# Designing a minibinder against a DUF3291 protein

The target was a DUF3291 domain-containing protein from an Acidimicrobiia bacterium.

Target sequence, possibly one domain of the protein: MHLAQLNVGRLVDDPESDTVAEFMRALGPINGLGEVSPGFVWMLKDEDGEGATGQRFPGYEHDERYIANLTVWTSIDALHHFVTRSGHAMYLRRRREWFEKADQPTTVLWWIAEGHIPDLNEAADRLNALRRDGPTAAAFDLRTTFPEPAGSSVR

The site combined helices, strands and loops, with hydrophobic side chains lying among polar and basic ones. The binder was a helical protein of 65 residues.

Starting binder: MIDLEKATNDELKDIIMEMMEDPIFDPEEGEYLYFMLKYGDPDNPEARRLIIEVIREYREEKAAQ

Co-folded model of the target and the binder:
Amino acid sequence: MHLAQLNVGRLVDDPESDTVAEFMRALGPINGLGEVSPGFVWMLKDEDGEGATGQRFPGYEHDERYIANLTVWTSIDALHHFVTRSGHAMYLRRRREWFEKADQPTTVLWWIAEGHIPDLNEAADRLNALRRDGPTAAAFDLRTTFPEPAGSSVR
Amino acid sequence: MIDLEKATNDELKDIIMEMMEDPIFDPEEGEYLYFMLKYGDPDNPEARRLIIEVIREYREEKAAQ
Repeated sequence: MHLAQLNVGRLVDDPESDTVAEFMRALGPINGLGEVSPGFVWMLKDEDGEGATGQRFPGYEHDERYIANLTVWTSIDALHHFVTRSGHAMYLRRRREWFEKADQPTTVLWWIAEGHIPDLNEAADRLNALRRDGPTAAAFDLRTTFPEPAGSSVR
Repeated sequence: MIDLEKATNDELKDIIMEMMEDPIFDPEEGEYLYFMLKYGDPDNPEARRLIIEVIREYREEKAAQ
């Protein structure tokens, strides 16, 4: 199976503003580093291939400040490698410059069948399950992870 | 108080978990730092240096309240 990851956040200002400009300019380069990282499988992109900032998360279709990032990795180790060896850590250090502080989980992980391509509706369901139930084998977070299901067929 | 430069990864994870209960600290950042320590190379010096820096900045912010 492969590992899906969703991260969401709400920008503190409009996407075109000077306040978030440095973050918005970094999206292409950061996504490019992810795409060449060992164990990368797929990421959600806009029609022009520059990232997912034009993709609207379910329930936020009229909120252009709400940003979703959806990626797929071969394993937890692959995701860990990207997070530790990319510019991702520097992004986390500065996240509050660009994004509102959330009072609910903003990152969810779940296992998918190899070759399955998730969408934002599936991701929203998994995030809602995490927020409702806490971490489970069906929807978990970076602190409490669950191993790939042994011998399972995804239905 | 533990010398952060000599702390084990488990000790640093415990500190991060405690910080995540404090409203002044961003729990999203804490989750990523915890993940970096839990599933990574235990001797990754760049990751450890970043995490120690985050803990020190948190402690300075607390002391300034």

Binder helix 2 lay against target Ile76, Leu79, His80, Val83 and Leu142, while helix 1 met target Arg143 and helix 3 met target Arg93. Each step altered the baseline, the best design so far. All structures and effects on binding were computed, and none was tested by experiment.

## 1. Glu28 to Asn

Changing binder Glu28 to Asn, in helix 2, raised predicted affinity. Glutamate had formed a salt bridge with target Arg95 and hydrogen bonds with target Asn7 and Thr106. Asparagine kept a bond to Thr106, bonded to the target backbone at Gln104 and Thr106, and rested against Pro105 and Thr106. An amide can donate hydrogen bonds as well as accept them, which probably suited this loop. Asn28 entered the baseline.

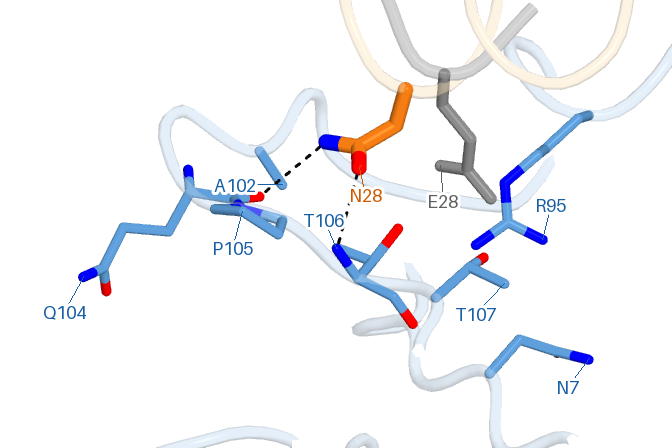
Binder Glu28 (gray) to Asn (orange), with target Asn7, Arg95, Gln104, Pro105 and Thr106 in blue. These views use one predicted model apiece and draw its polar contacts as dashes; the text goes by what most predictions agree on, which may be fewer bonds.

## 2. Glu53 to Asp

Predicted affinity held steady with Glu53 to Asp in binder helix 3. The shorter acid gave up a salt bridge to target Arg93 and only grazed it, suggesting that the bridge contributed little. The baseline kept Glu53.

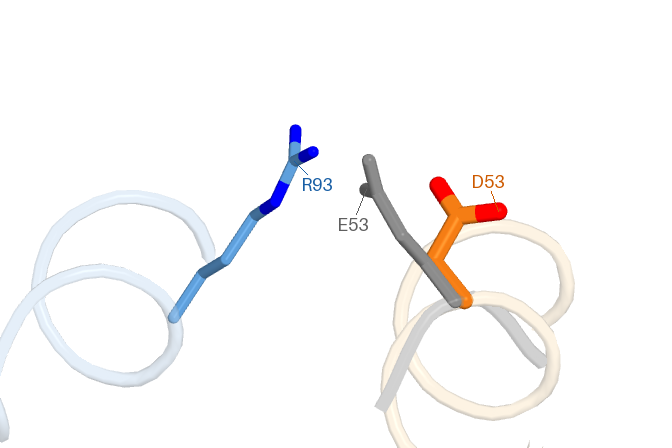
Binder Glu53 to Asp beside target Arg93.

## 3. Ile24 to Thr and Glu53 to Lys

With Ile24 to Thr and Glu53 to Lys, predicted affinity fell. Binder loop position 24 scarcely reached target Lys101 in either form. Lys53 replaced the salt bridge to target Arg93 with a close approach of two positive charges. Repulsion was a plausible cause, although the substitutions were not separated. Neither was kept.

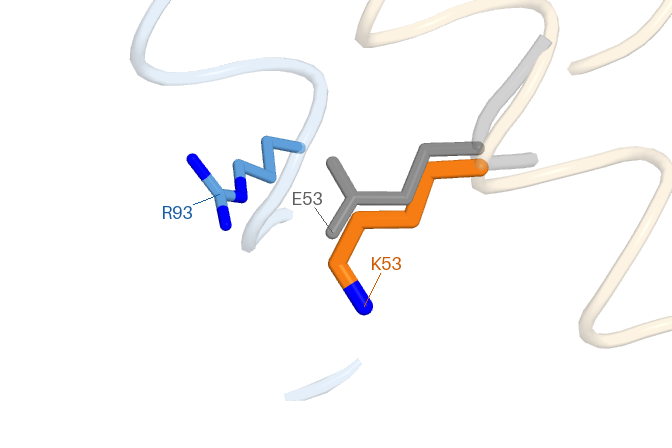
Binder Glu53 to Lys beside target Arg93.

## 4. Tyr32 to Glu and Glu61 to Ser

Tyr32 to Glu and Glu61 to Ser together left predicted affinity about the same. In binder helix 2, Glu32 lay against target Leu92 and Leu142 as the ring had. In helix 3, Ser61 lost a salt bridge to target Arg96. Neither the ring nor that bridge seemed essential, and the baseline stood.

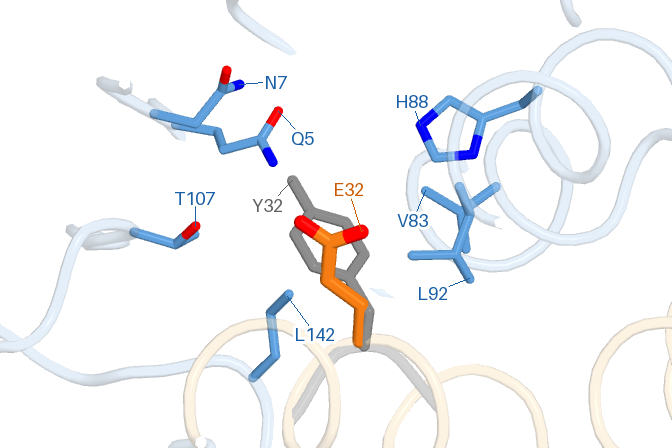
Binder Tyr32 to Glu among target Val83, His88, Leu92 and Leu142.

## 5. Ile24 to Met and Phe35 to Pro

Predicted affinity fell sharply after Ile24 to Met and Phe35 to Pro. Binder Ile24 had only brushed target Lys101, whereas Phe35, in helix 2, had nestled among target Ile76, Leu79, His80, Val83 and Leu142. The variant could not be placed reliably on the target, so its contacts were unknown. Proline was the likelier cause, since it removes the ring and tends to disrupt helices. Both substitutions were dropped.

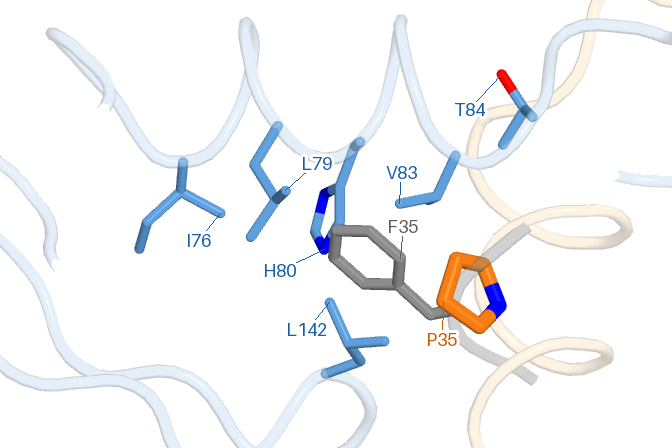
Binder Phe35 to Pro with target Ile76, Leu79, His80, Val83 and Leu142.

## 6. Tyr39 to Lys

Tyr39 to Lys, in the loop after binder helix 2, made little difference to predicted affinity. Tyrosine had leaned on target Ile76 and His80, while lysine found no lasting partner. Binder Lys38 lost a hydrogen bond to target Thr145 but came against His80, perhaps compensating. Tyr39 stayed in the baseline.

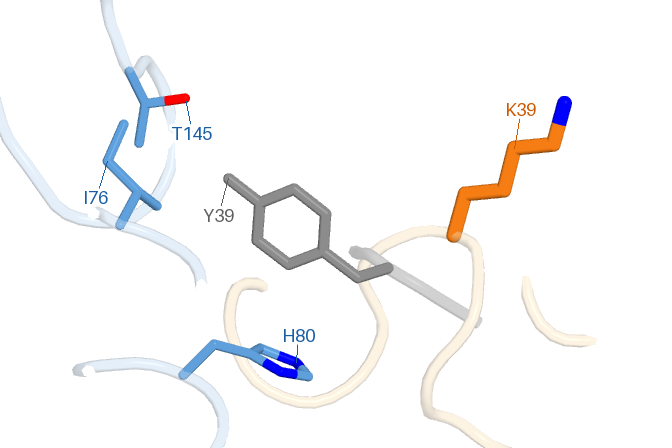
Binder Tyr39 to Lys near target Ile76, His80 and Thr145.

## 7. Asp26 to Asn and Asn28 to Ser

Combining Asp26 to Asn with Asn28 to Ser lowered predicted affinity. Binder loop position 26 still touched target Lys101. Ser28 retained a hydrogen bond to target Thr106 but lost asparagine's backbone bonds and packing, possibly because it was too short. New contacts from binder Tyr32 to target Val83 and His88 did not rescue the pair, which was discarded.

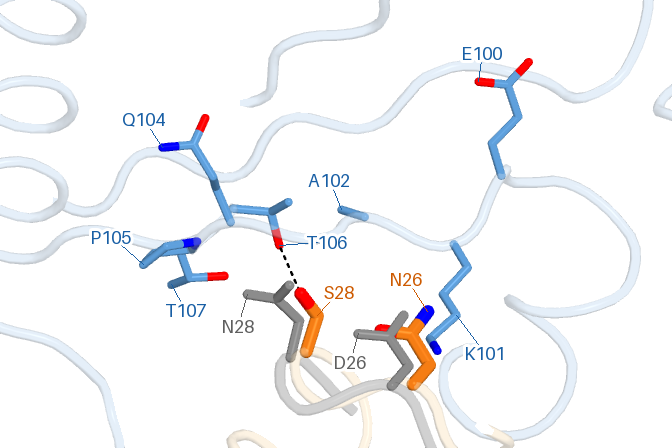
Binder Asn28 to Ser and Asp26 to Asn along target Lys101, Gln104, Pro105 and Thr106.

## 8. Asn28 to Asp and Glu57 to His

A large fall in predicted affinity followed Asn28 to Asp and Glu57 to His. Binder Asp28 kept contact with target Thr106 and gained a salt bridge to Arg95, but the backbone bonds vanished, consistent with losing the amide donor. In binder helix 3, His57 gave up the salt bridge to target Arg93. Either loss could have contributed, and the baseline was unchanged.

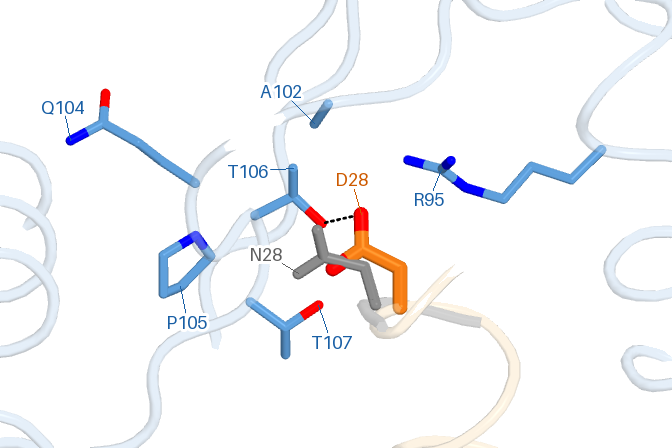
Binder Asn28 to Asp with target Arg95, Gln104, Pro105 and Thr106.

## 9. Met17 to Leu and Tyr39 to Phe

Predicted affinity rose with Met17 to Leu and Tyr39 to Phe. Both positions kept their partners: Leu17, in binder helix 1, lay against target Arg143, and Phe39 against target Ile76 and His80. Binder Lys38 traded its hydrogen bond with target Thr145 for packing. A less polar ring may have suited Ile76, but the contacts did not clearly explain the gain or single out either substitution. Both joined the baseline.

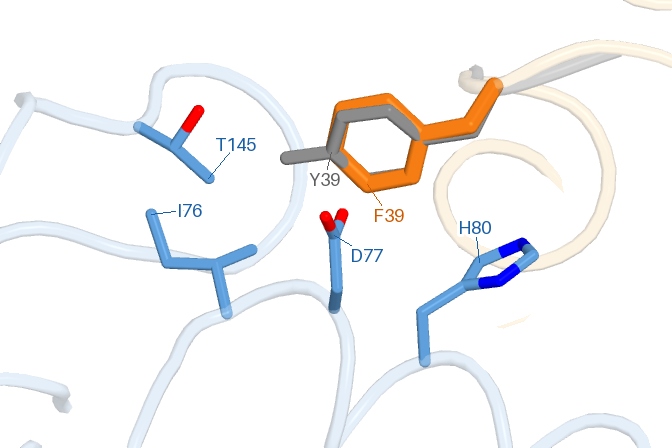
Binder Tyr39 to Phe near target Ile76, Asp77, His80 and Thr145.

## 10. Phe35 to Tyr

On changing binder Phe35 to Tyr, predicted affinity fell steeply. Tyrosine hydrogen-bonded to target His80 but lost touch with Ile76 and Leu79. Binder Met36 and Lys38 also lost hydrogen bonds to target His80 and Arg143, respectively, although binder Glu29 and Glu31 gained contacts. This largely hydrophobic patch probably could not accommodate a hydroxyl without disturbing the fit. Phe35 was retained.

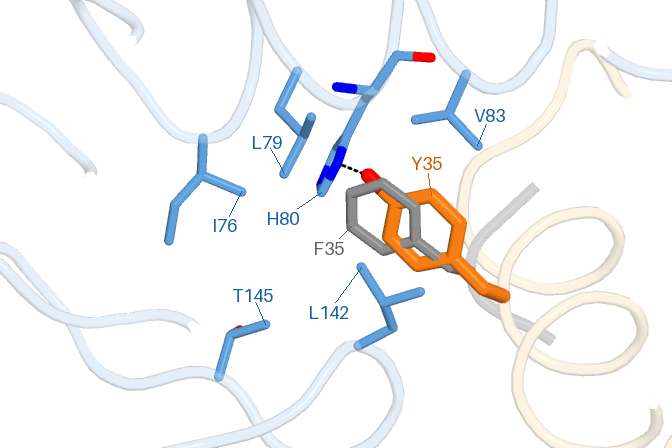
Binder Phe35 to Tyr among target Ile76, Leu79, His80, Val83 and Leu142.

## 11. Met36 to Glu and Glu57 to Leu

Met36 to Glu with Glu57 to Leu brought predicted affinity down. Glu36, in binder helix 2, preserved methionine's contacts with target His80, Val83 and Thr84, but put a charge against the nonpolar valine. Leu57 lost salt bridges to target Arg93 and Arg96. Partial burial of the acid, the missing bridges or both may have been responsible. Neither substitution was carried forward.

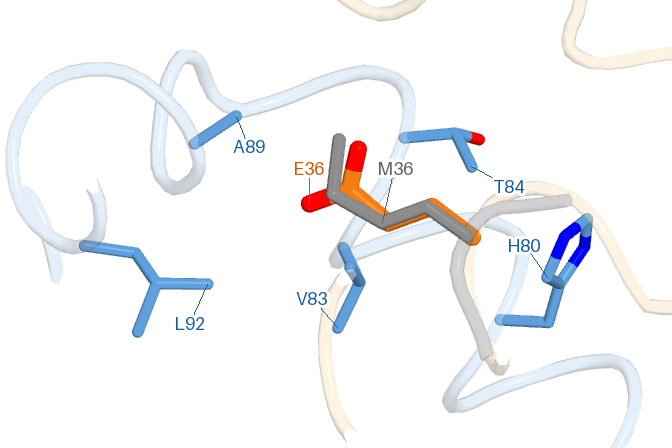
Binder Met36 to Glu beside target His80, Val83 and Thr84.

## 12. Ala47 to Ile

After Ala47 to Ile in binder helix 3, predicted affinity rose. Alanine had hardly reached target Thr84, whereas isoleucine packed against it, probably filling spare space. Binder Met36 and Val54 also gained contacts with target Ala89 and Arg93, respectively, and binder Asn44 hydrogen-bonded to target Ser86. This became the baseline.

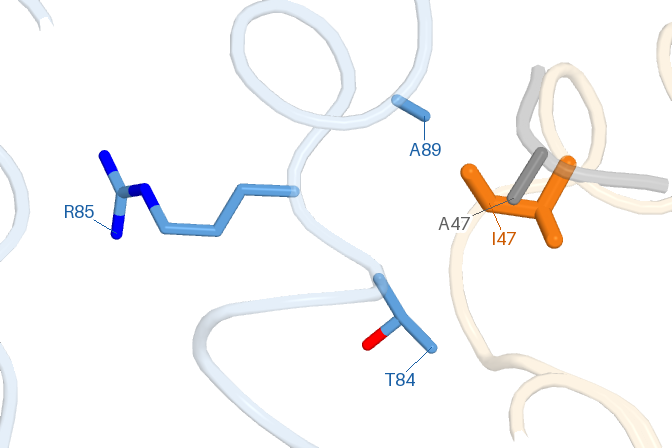
Binder Ala47 to Ile near target Thr84, Arg85 and Ala89.

## 13. Glu53 to Asp

Repeated on the newer baseline, Glu53 to Asp left predicted affinity essentially level. Both acids made only glancing contact with target Arg93, so shortening the binder side chain apparently cost little. It was not adopted.

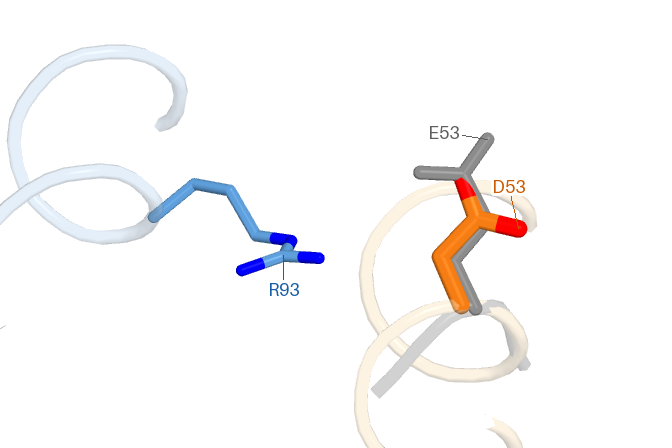
Binder Glu53 to Asp next to target Arg93.

## 14. Asn28 to Glu

Reverting binder Asn28 to Glu made predicted affinity fall. Glutamate formed salt bridges with target Arg95 and Arg96 and still bonded to Thr106, but surrendered the backbone bonds and the packing on that loop. Other contacts shifted too, and the backbone bond between binder Phe35 and target His80 was lost. As in step 1, the amide's fit appeared to outweigh charge pairing, and Asn28 stayed.

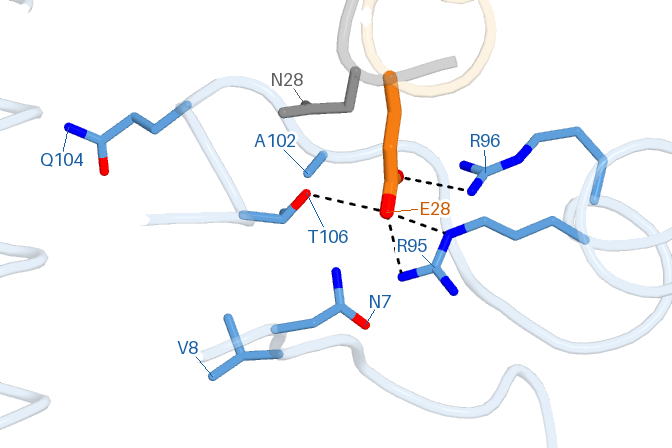
Binder Asn28 to Glu with target Arg95, Arg96, Gln104 and Thr106.

## 15. Leu17 to Tyr and Asp26 to Val

Leu17 to Tyr and Asp26 to Val sent predicted affinity far below the baseline. The new side chains still touched target Arg143 and Lys101, respectively. However, binder Asn28 lost its bonds to the target backbone and its contact with Pro105, despite gains elsewhere. Valine may have reshaped the loop leading into Asn28, though the bulkier Tyr17 could also have mattered. Both were discarded.

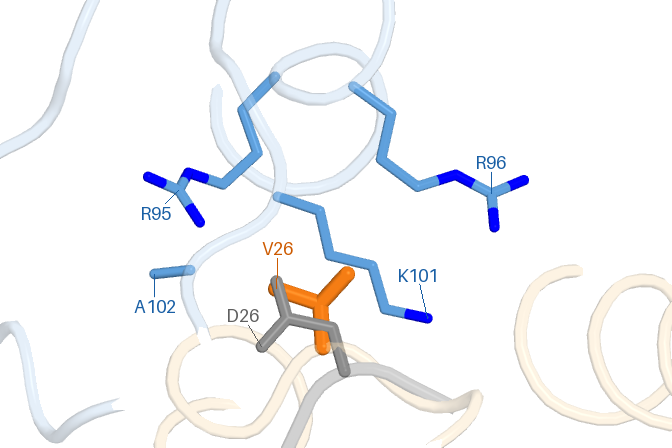
Binder Asp26 to Val near target Arg95, Arg96, Lys101 and Ala102.

## 16. Met20 to Gln and Glu31 to Asn

Predicted affinity barely moved with Met20 to Gln and Glu31 to Asn. In binder helix 1, Gln20 turned a marginal contact with target Arg143 into a hydrogen bond. In helix 2, Asn31 removed a negative charge near target Asp141 and settled against Arg143. Binder Val54 meanwhile lost contact with target Arg93. The seemingly helpful chemistry brought no net gain, and the baseline stood.

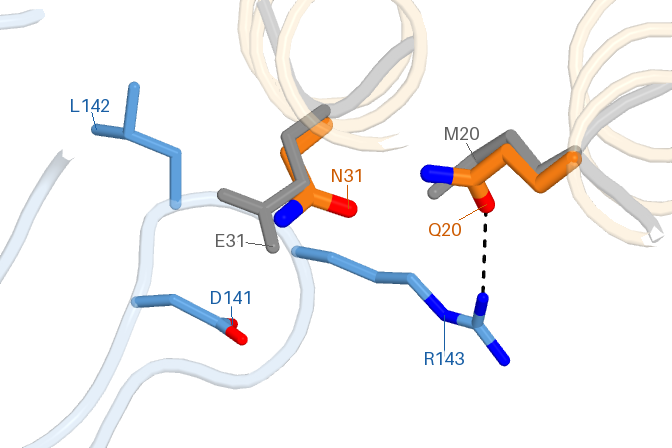
Binder Glu31 to Asn and Met20 to Gln beside target Asp141, Leu142 and Arg143.

## The resulting design

The best design came from step 12 and carried Met17 to Leu, Glu28 to Asn, Tyr39 to Phe and Ala47 to Ile. Its predicted affinity was far above that of the starting binder, and its interface was modeled with confidence.

Final binder: MIDLEKATNDELKDIILEMMEDPIFDPNEGEYLYFMLKFGDPDNPEIRRLIIEVIREYREEKAAQ

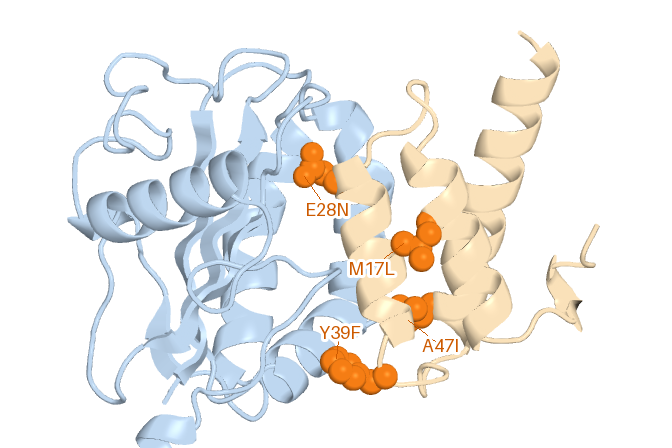
The whole final complex, with the target pale blue, the binder pale orange and side chains that differ from the start as orange spheres.

## What the predictions favored

The predictions favored two anchors in binder helix 2: phenylalanine at 35, against target Ile76, Leu79, His80, Val83 and Leu142, and asparagine at 28, bonding to the target backbone at Gln104 and Thr106. Around them, they favored a larger hydrophobic side chain, isoleucine, at 47 against target Thr84, and nonpolar Leu17 and Phe39 as a pair. Binder Asp26, Met36 and Glu57, the last facing target Arg93 and Arg96, looked worth keeping, although that evidence came only from paired substitutions.

The clearest things to avoid in the binder were tyrosine at 35 and glutamate at 28, even though each offered new polar contacts. Paired substitutions also argued against proline at 35, serine or aspartate at 28, an acid at 36 and a positive charge at 53 beside target Arg93.